# Reading a Minibinder Interface, One Replacement at a Time

The target is a predicted SnoaL-like aldol condensation-catalyzing enzyme from *Nonomuraea maritima*, and the sequence shown may be one domain of it. The binder, a 63-residue minibinder, covers a surface with three characters: a greasy helix, a strand face that mixes arginines with hydrophobic side chains, and a rim of loops offering backbone groups for hydrogen bonds.

Target: MTDNKSIVQQALTALVATGDVDALAPLLRDDFVHHRPDSTSASKAEWLAAVRAALVPLAGMHVEIQHLLADGDHVVMHSRRRLPGGTAEIAVVDVWRLDDGLIAEAWEIIEPVSRAAANLTWWEPADH

Starting binder: SDLDEELRAMTAEELRELLEEMPDASNLAIDMIVAFYEEAKENDSEDGLEVIVEAAKEVIEAQ

The two are predicted to dock like this:
Amino acid sequence: MTDNKSIVQQALTALVATGDVDALAPLLRDDFVHHRPDSTSASKAEWLAAVRAALVPLAGMHVEIQHLLADGDHVVMHSRRRLPGGTAEIAVVDVWRLDDGLIAEAWEIIEPVSRAAANLTWWEPADH
Amino acid sequence: SDLDEELRAMTAEELRELLEEMPDASNLAIDMIVAFYEEAKENDSEDGLEVIVEAAKEVIEAQ
Repeated sequence: MTDNKSIVQQALTALVATGDVDALAPLLRDDFVHHRPDSTSASKAEWLAAVRAALVPLAGMHVEIQHLLADGDHVVMHSRRRLPGGTAEIAVVDVWRLDDGLIAEAWEIIEPVSRAAANLTWWEPADH
Repeated sequence: SDLDEELRAMTAEELRELLEEMPDASNLAIDMIVAFYEEAKENDSEDGLEVIVEAAKEVIEAQ
């Protein structure tokens, strides 16, 4: 019955295919937290506001799922994204934690696909 | 007076800094736009860059 991958796909549909933030909200726990790579986080209300504001400049963003993987209460979504009419693609990894059939936490990693020339070496630490 | 020209001249980091100064800008939108911008710049794609510059202008002009 509860299929964590299906819940995440439903959230993706609400975000990207329909742009329906009101359909996204009930998929999240009230105590939902979104974590950015810079160690900042957003509450459910803050994140939903950021999503709603992002739908305008990112209107029609295409998301192609490469991998959707589940293990226990976590789902990992690896996707390629681009804007309509554009050829630039980015890679995005979203890690979702679900609790009792609702999304409780999320982490997002965003990477330009052609970063090989700008790439940090794997052995150098990030800025401290 | 062409914001388009100014934006196209920026690095991805300069664009991020500009967008982060916008009072009501979505940090989700900024993260995606900056990533697309960096990708377009790396590929030297003028048409790809145009779409992304228009998204950045939307953020700026919504203020």

On the target, W47, A50, V51, A53 and A54 belong to the greasy helix, with P57 and L58 in the loop just after it. R36, R81, R82, I90, I110 and P112 lie on strands, and the loops that matter most run from L83 to E89 and from V113 to R115. The binder meets this surface mainly through its helix 3, with help from helices 2 and 4 and the loops between helices.

Each mutant is compared with the template, the best design so far. The structures are models, and every gain, loss or neutral result below is a computed estimate, not a measurement.

## 1. E39->L / N43->S

This mutant carries two replacements on binder helix 3, and its predicted affinity decreases. In the template, binder E39 packs against target A88, P112, V113 and S114 and hydrogen-bonds to S114 and to the backbone of V113 and S114. L39 keeps the packing and adds E89, but a hydrocarbon side chain cannot make those hydrogen bonds, which may explain the loss. N43 only grazes S114, and S43 has no steady contact. The template stays.

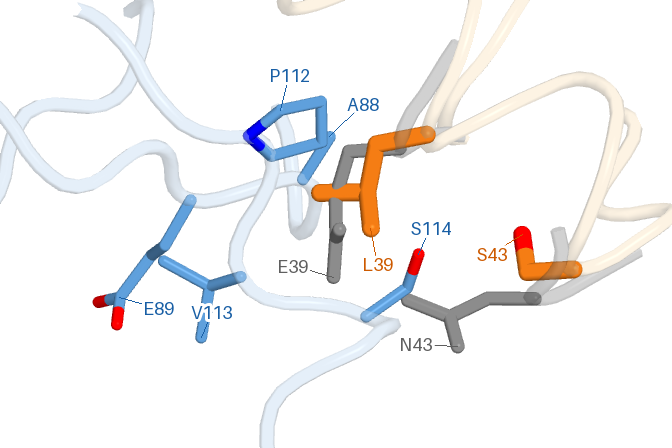
Binder E39->L and N43->S beside target A88, E89, P112, V113 and S114, with the old side chains gray, the new ones orange and the target blue. Throughout, dashed lines are the polar contacts of just the one model drawn; the text follows the consensus of the predictions, so the two can differ.

## 2. E38->W / N43->Y

Two aromatic replacements on helix 3 leave predicted affinity about unchanged. Binder E38 packs on target P112 and forms a salt bridge with R115; W38 gives up the charge pairing but packs on both residues. Y43 packs on S114, where N43 made only slight contact. The added aromatic surface may offset the lost salt bridge. The template is kept.

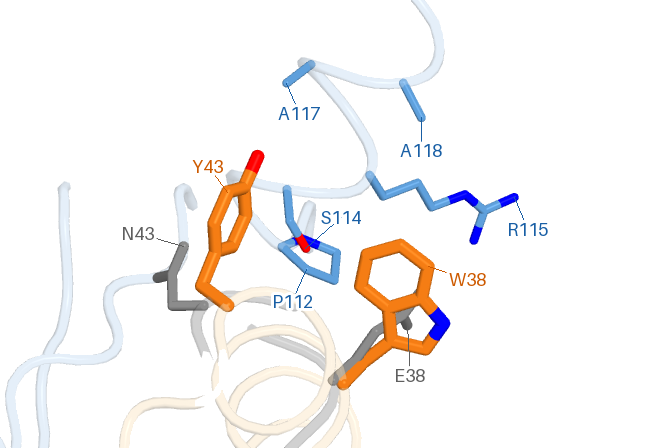
Binder E38->W and N43->Y near target P112, S114, R115, A117 and A118.

## 3. N43->E / V59->F

With one replacement on helix 3 and one on helix 4, this mutant is expected to reduce affinity. E43 shifts its light contact from target S114 to T87, A88 and E89, and placing a negative charge near the acidic E89 is a plausible cost. F59 still packs on P57, as V59 does. Elsewhere, binder I33 gains packing on P57 while S26 loses A54. The template does not change.

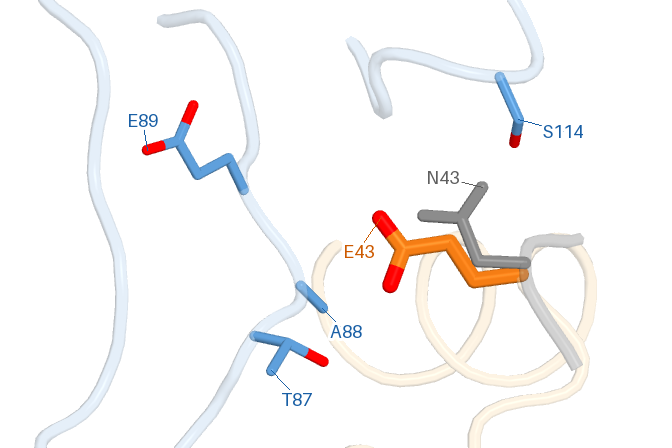
Binder N43->E near target T87, A88, E89 and S114.

## 4. R16->M / N27->S

These replacements, on helices 2 and 3, have a neutral predicted effect. Binder R16 sits close to target R36, a pairing of like charges; M16 removes that repulsion but makes only slight contact. S27 packs on R36 just as N27 does. The near-identical contacts fit the flat result, and the earlier template remains in use.

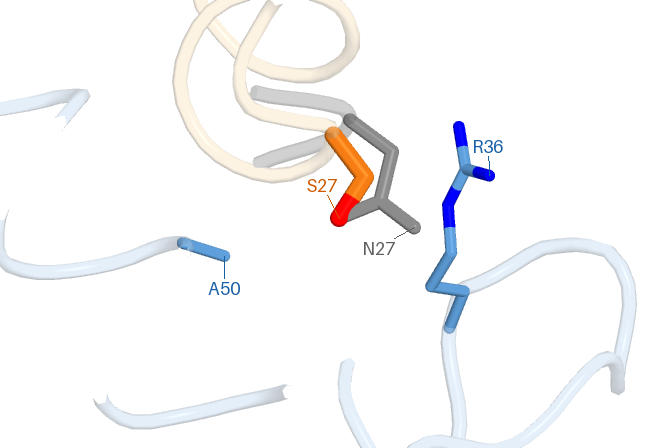
Binder N27->S near target R36 and A50.

## 5. I33->D / V59->M

A replacement on helix 3 joins one on helix 4, and the result is a large predicted loss. In the template, I33 lightly touches target P57 and L58, and V59 packs on P57. The model finds no reliable placement for this mutant, so its new contacts cannot be read. A charged side chain facing a proline and a leucine is a likely problem, though M59 came with it. The template stands.

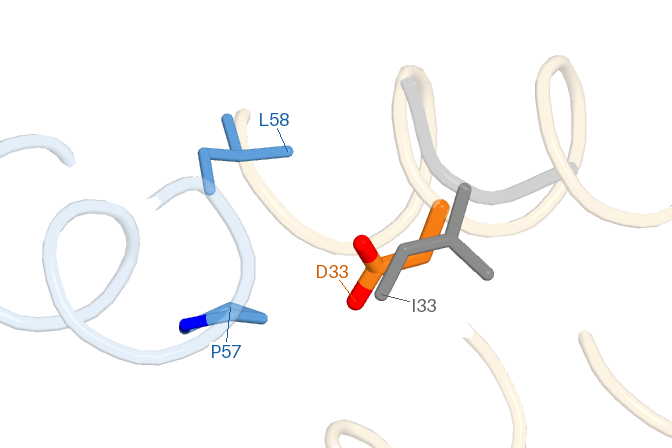
Binder I33->D near target P57 and L58.

## 6. D31->H / E38->Q

Both replacements remove an acid from helix 3, and predicted affinity decreases. Binder D31 forms a salt bridge with target R36; H31 packs on P37 instead. Q38 still packs on P112 but loses the salt bridge with R115. Losing two charge pairings is a reasonable explanation, although the pair does not show which matters more. This mutant is not carried forward.

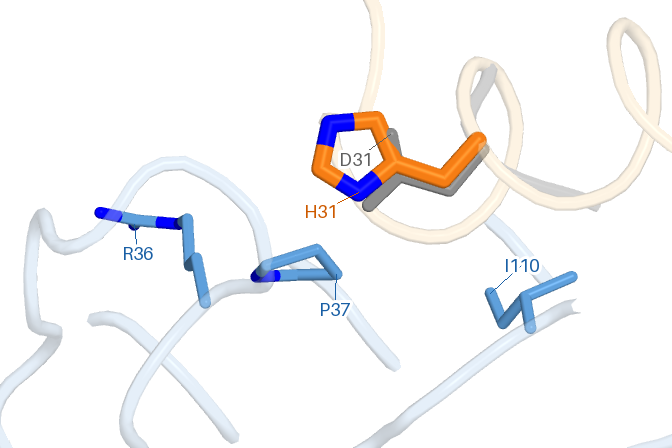
Binder D31->H near target R36, P37 and I110.

## 7. G48->S / E58->K

Two replacements on helix 4 give a predicted gain. G48 makes only slight contact with target T87, while S48 hydrogen-bonds to the backbone of T87 and A88 and packs on A88. K58 keeps the packing on P57 and adds V56. The new polar contacts probably help, but the two replacements are not separated here. This mutant becomes the template.

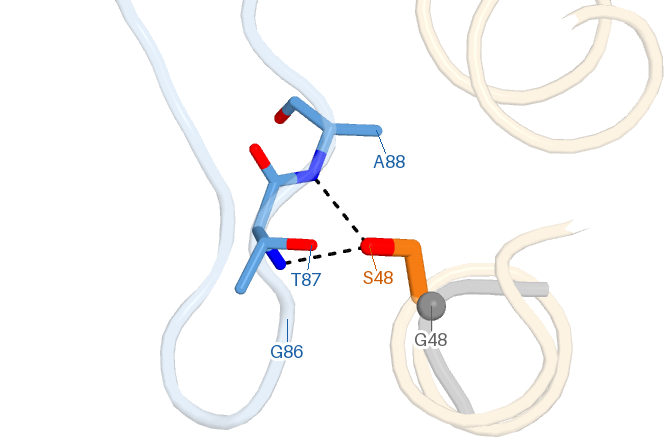
Binder G48->S near target G86, T87 and A88.

## 8. S26->V / L28->Y

One replacement falls in the loop before helix 3 and the other near the start of that helix; together they bring a large predicted loss. S26 hydrogen-bonds to the backbone of target A50 and packs on A50, A53 and A54, whereas V26 keeps only A53. L28 packs on W47, A50 and V51, but Y28 leaves them for E108. The binder thus loses much of its hold on the greasy helix, a likely cause. The template is unchanged.

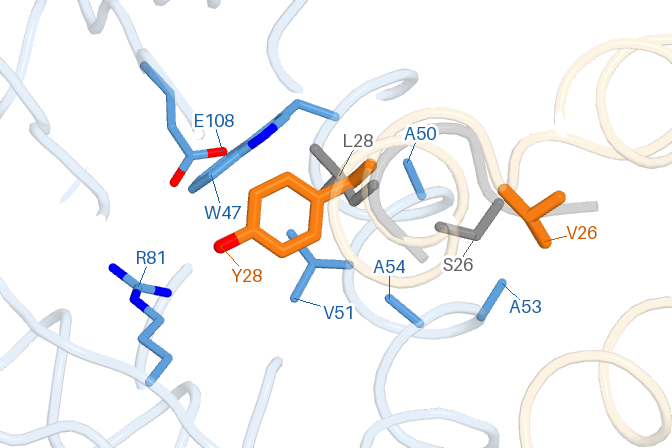
Binder S26->V and L28->Y near target W47, A50, V51, A53, A54, R81 and E108.

## 9. N27->Q / E39->A

For this pair on helix 3, predicted affinity is about level with the template. Q27 packs on target R36, as N27 does. A39 loses every hydrogen bond E39 makes to V113 and S114 and keeps only packing, on P112. That so many polar contacts vanish at no net predicted cost suggests they contribute less than their number implies. The template is retained.

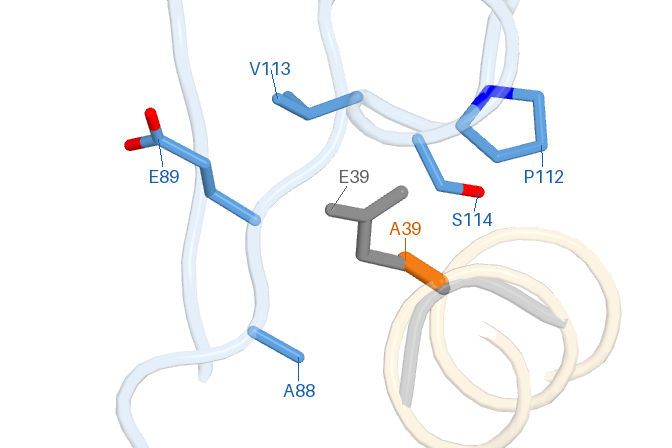
Binder E39->A near target A88, E89, P112, V113 and S114.

## 10. A29->S / E39->D

Here two small changes on helix 3 produce a large predicted loss. A29 packs on target A54 and L58, while S29 only grazes its neighbors; a polar group on this greasy patch may be unfavorable. D39 still packs on A88 and S114 and even gains hydrogen bonds, including one to the backbone of E89. The contacts at 39 therefore do not explain the drop. The template holds.

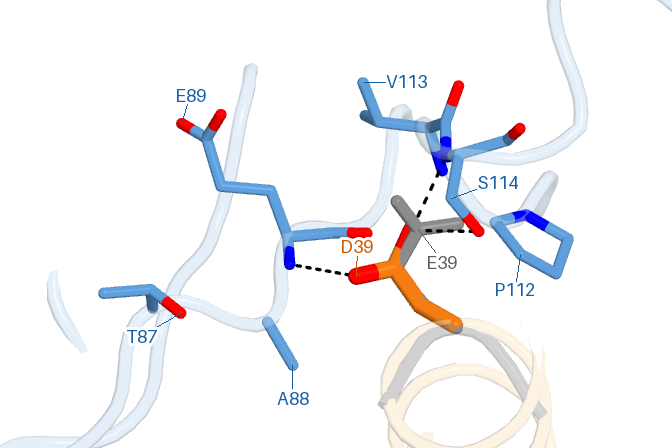
Binder E39->D near target T87, A88, E89, P112, V113 and S114.

## 11. S45->D / S48->G

This mutant changes the loop before helix 4 and returns position 48 to glycine, with little predicted effect either way. D45 gains a hydrogen bond to target T87, which S45 only grazes. G48 loses the hydrogen bonds that S48 makes to the backbone of T87 and A88. One polar contact may be standing in for the others. The template keeps S48.

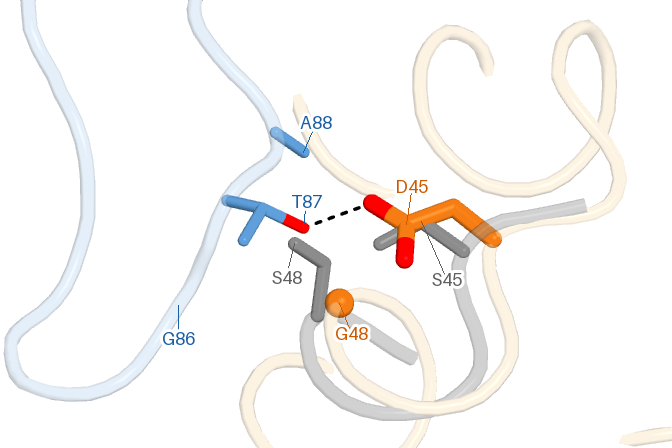
Binder S45->D and S48->G near target G86, T87 and A88.

## 12. M32->H / S45->D

The loop replacement S45->D appears again, now with one in the middle of helix 3, and the mutant is expected to enhance affinity. M32 packs on target L58, R81 and I110. H32 packs on L58 and M61 and hydrogen-bonds to R81, while D45 again hydrogen-bonds to T87. Binder E20 also gains a salt bridge with R36. Added polar contacts at both sites may contribute, but their shares are unknown. This is the new template.

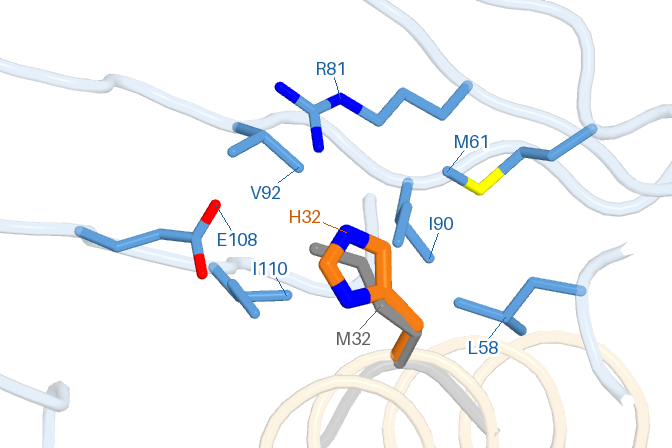
Binder M32->H near target L58, M61, R81, I90, V92, E108 and I110.

## 13. I33->M / F36->Y

Two hydrophobic positions on helix 3 change, and the outcome is a predicted loss. M33 packs on target P57 instead of L58. Y36 keeps all of F36's packing, on M61, R81, R82, L83 and I90, and adds hydrogen bonds to the backbone of R81 and R82. On contacts alone Y36 looks at least as good, so the loss is not explained by them. The template remains as it was.

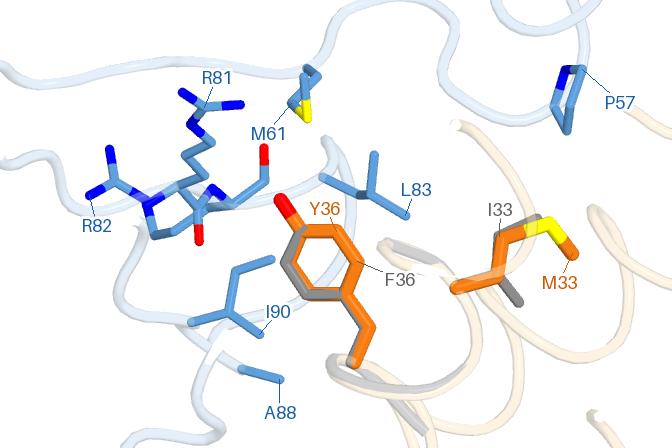
Binder I33->M and F36->Y near target P57, M61, R81, R82, L83, A88 and I90.

## 14. E39->A / I52->T

Alanine returns at position 39, this time with a replacement on helix 4, and predicted affinity increases. A39 again keeps only P112 and gives up E39's hydrogen bonds to V113 and S114. Nearby, binder N43 now packs on S114 and hydrogen-bonds to the backbone of V113, which may compensate. T52, like I52, makes only slight contact with the target. The mutant becomes the template, with credit shared between the two replacements.

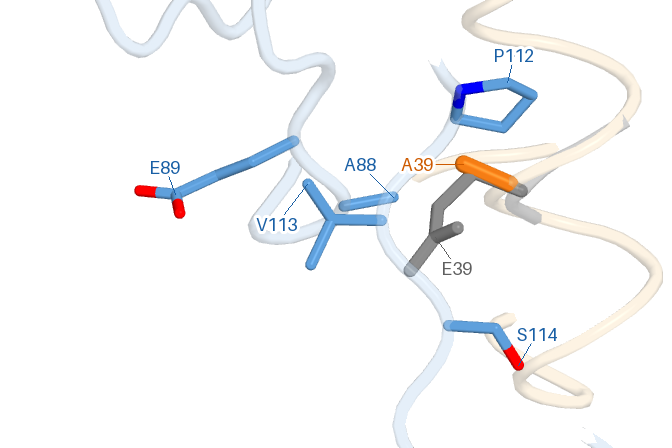
Binder E39->A near target A88, E89, P112, V113 and S114.

## 15. N27->D / A39->D

Two aspartates enter helix 3, and the mutant is expected to reduce affinity. D27 forms a salt bridge with target R36 while still packing on it. D39 hydrogen-bonds to S114 and to the backbone of E89, V113 and S114, but N43 loses its own contacts with V113, S114 and R115. Placing an acid near E89 may add to the cost. The template is kept.

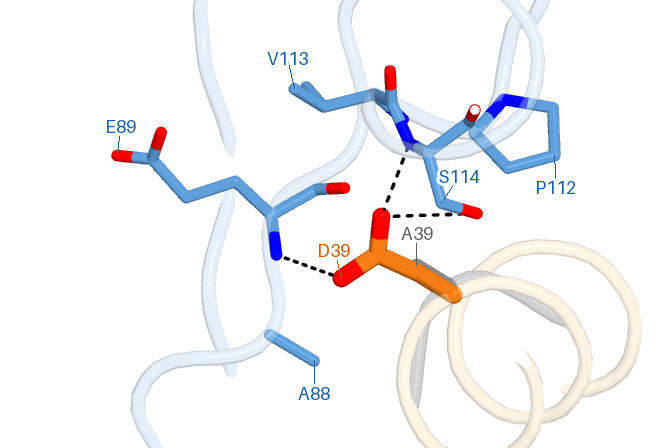
Binder A39->D near target A88, E89, P112, V113 and S114.

## 16. R16->W / V51->Q

With replacements on helices 2 and 4, this mutant shows a predicted loss. W16 makes only slight contact with target R36 and D38. Q51 packs on L83 and G85 just as V51 does, but a polar side chain is probably a poorer match for L83. N43 also loses its contacts with V113 and S114. The template goes on unchanged.

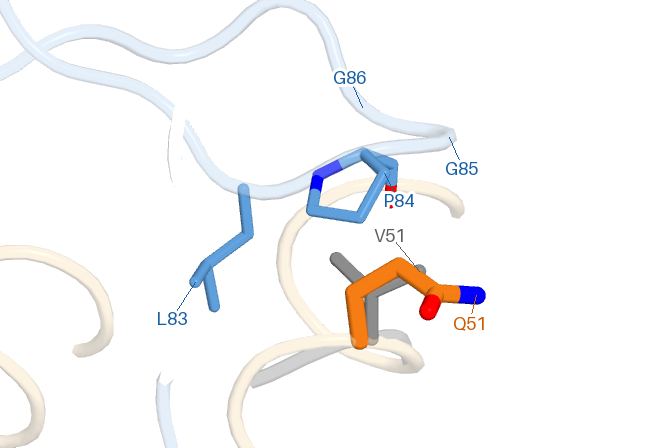
Binder V51->Q near target L83, P84, G85 and G86.

## 17. F36->N / E42->D

Both replacements are on helix 3, and the predicted loss is large. F36 packs on target M61, R81, R82, L83 and I90, and E42 packs on S114. The model gives no dependable pose for the mutant, so its contacts are unknown. Swapping a large aromatic for a small polar side chain in this pocket is the likelier cause, though E42->D is not ruled out. The template stays.

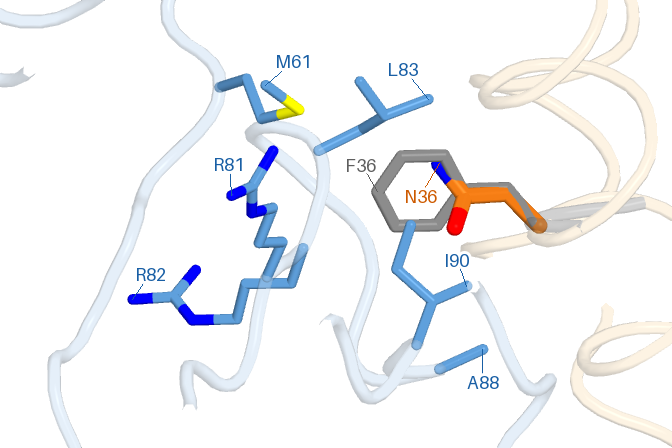
Binder F36->N, laid onto the earlier design's pose, near target M61, R81, R82, L83, A88 and I90.

## The final design

The best design is mutant 14. It differs from the start by M32->H, E39->A, S45->D, G48->S, I52->T and E58->K, and its predicted affinity is far higher.

Final binder: SDLDEELRAMTAEELRELLEEMPDASNLAIDHIVAFYEAAKENDDEDSLEVTVEAAKKVIEAQ

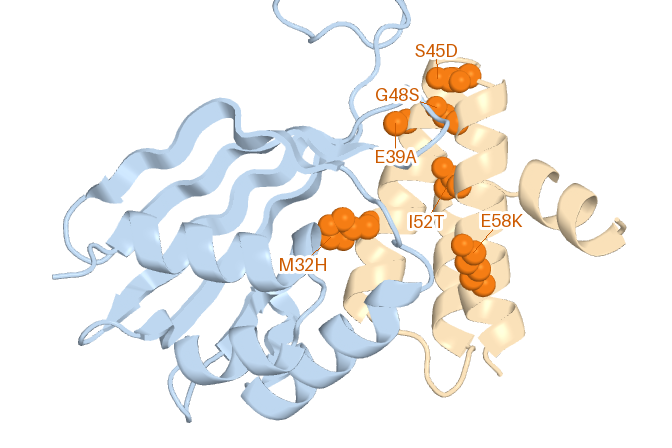
The whole final complex, with the target pale blue, the binder pale orange and the side chains that differ from the start shown as orange spheres.

## What this target wants from a binder

The predictions favor a large aromatic at binder position 36, set among target M61, R81, R82, L83 and I90. Phenylalanine is the best choice tried; tyrosine and asparagine both came in losing pairs. Around the target's greasy helix and P57, they favor keeping S26, L28, A29, I33 and V59. Every mutant that changed one of these did worse, though always with a second replacement present.

Near target R36, D31 is worth keeping for its salt bridge. Position 27 is more forgiving: serine and glutamine were neutral, while aspartate came in a losing pair despite pairing with R36. Removing the like charge at position 16 brought no predicted gain.

Along the loops, the predictions favor small or polar side chains that reach the backbone: S48 and D45 near T87 and A88, and N43 near V113 and R115. At position 39, alanine was neutral once and part of a gain once, while leucine and aspartate appeared only in losing mutants. H32, which hydrogen-bonds to R81, also arrived in a winning pair.

What to avoid, on these predictions, is polar or charged side chains against the greasy patches, and extra acids near E89. Counting hydrogen bonds is also a poor guide: aspartate at 39 makes several and still falls short. Since replacements came in pairs, most of these lessons are leads to test singly.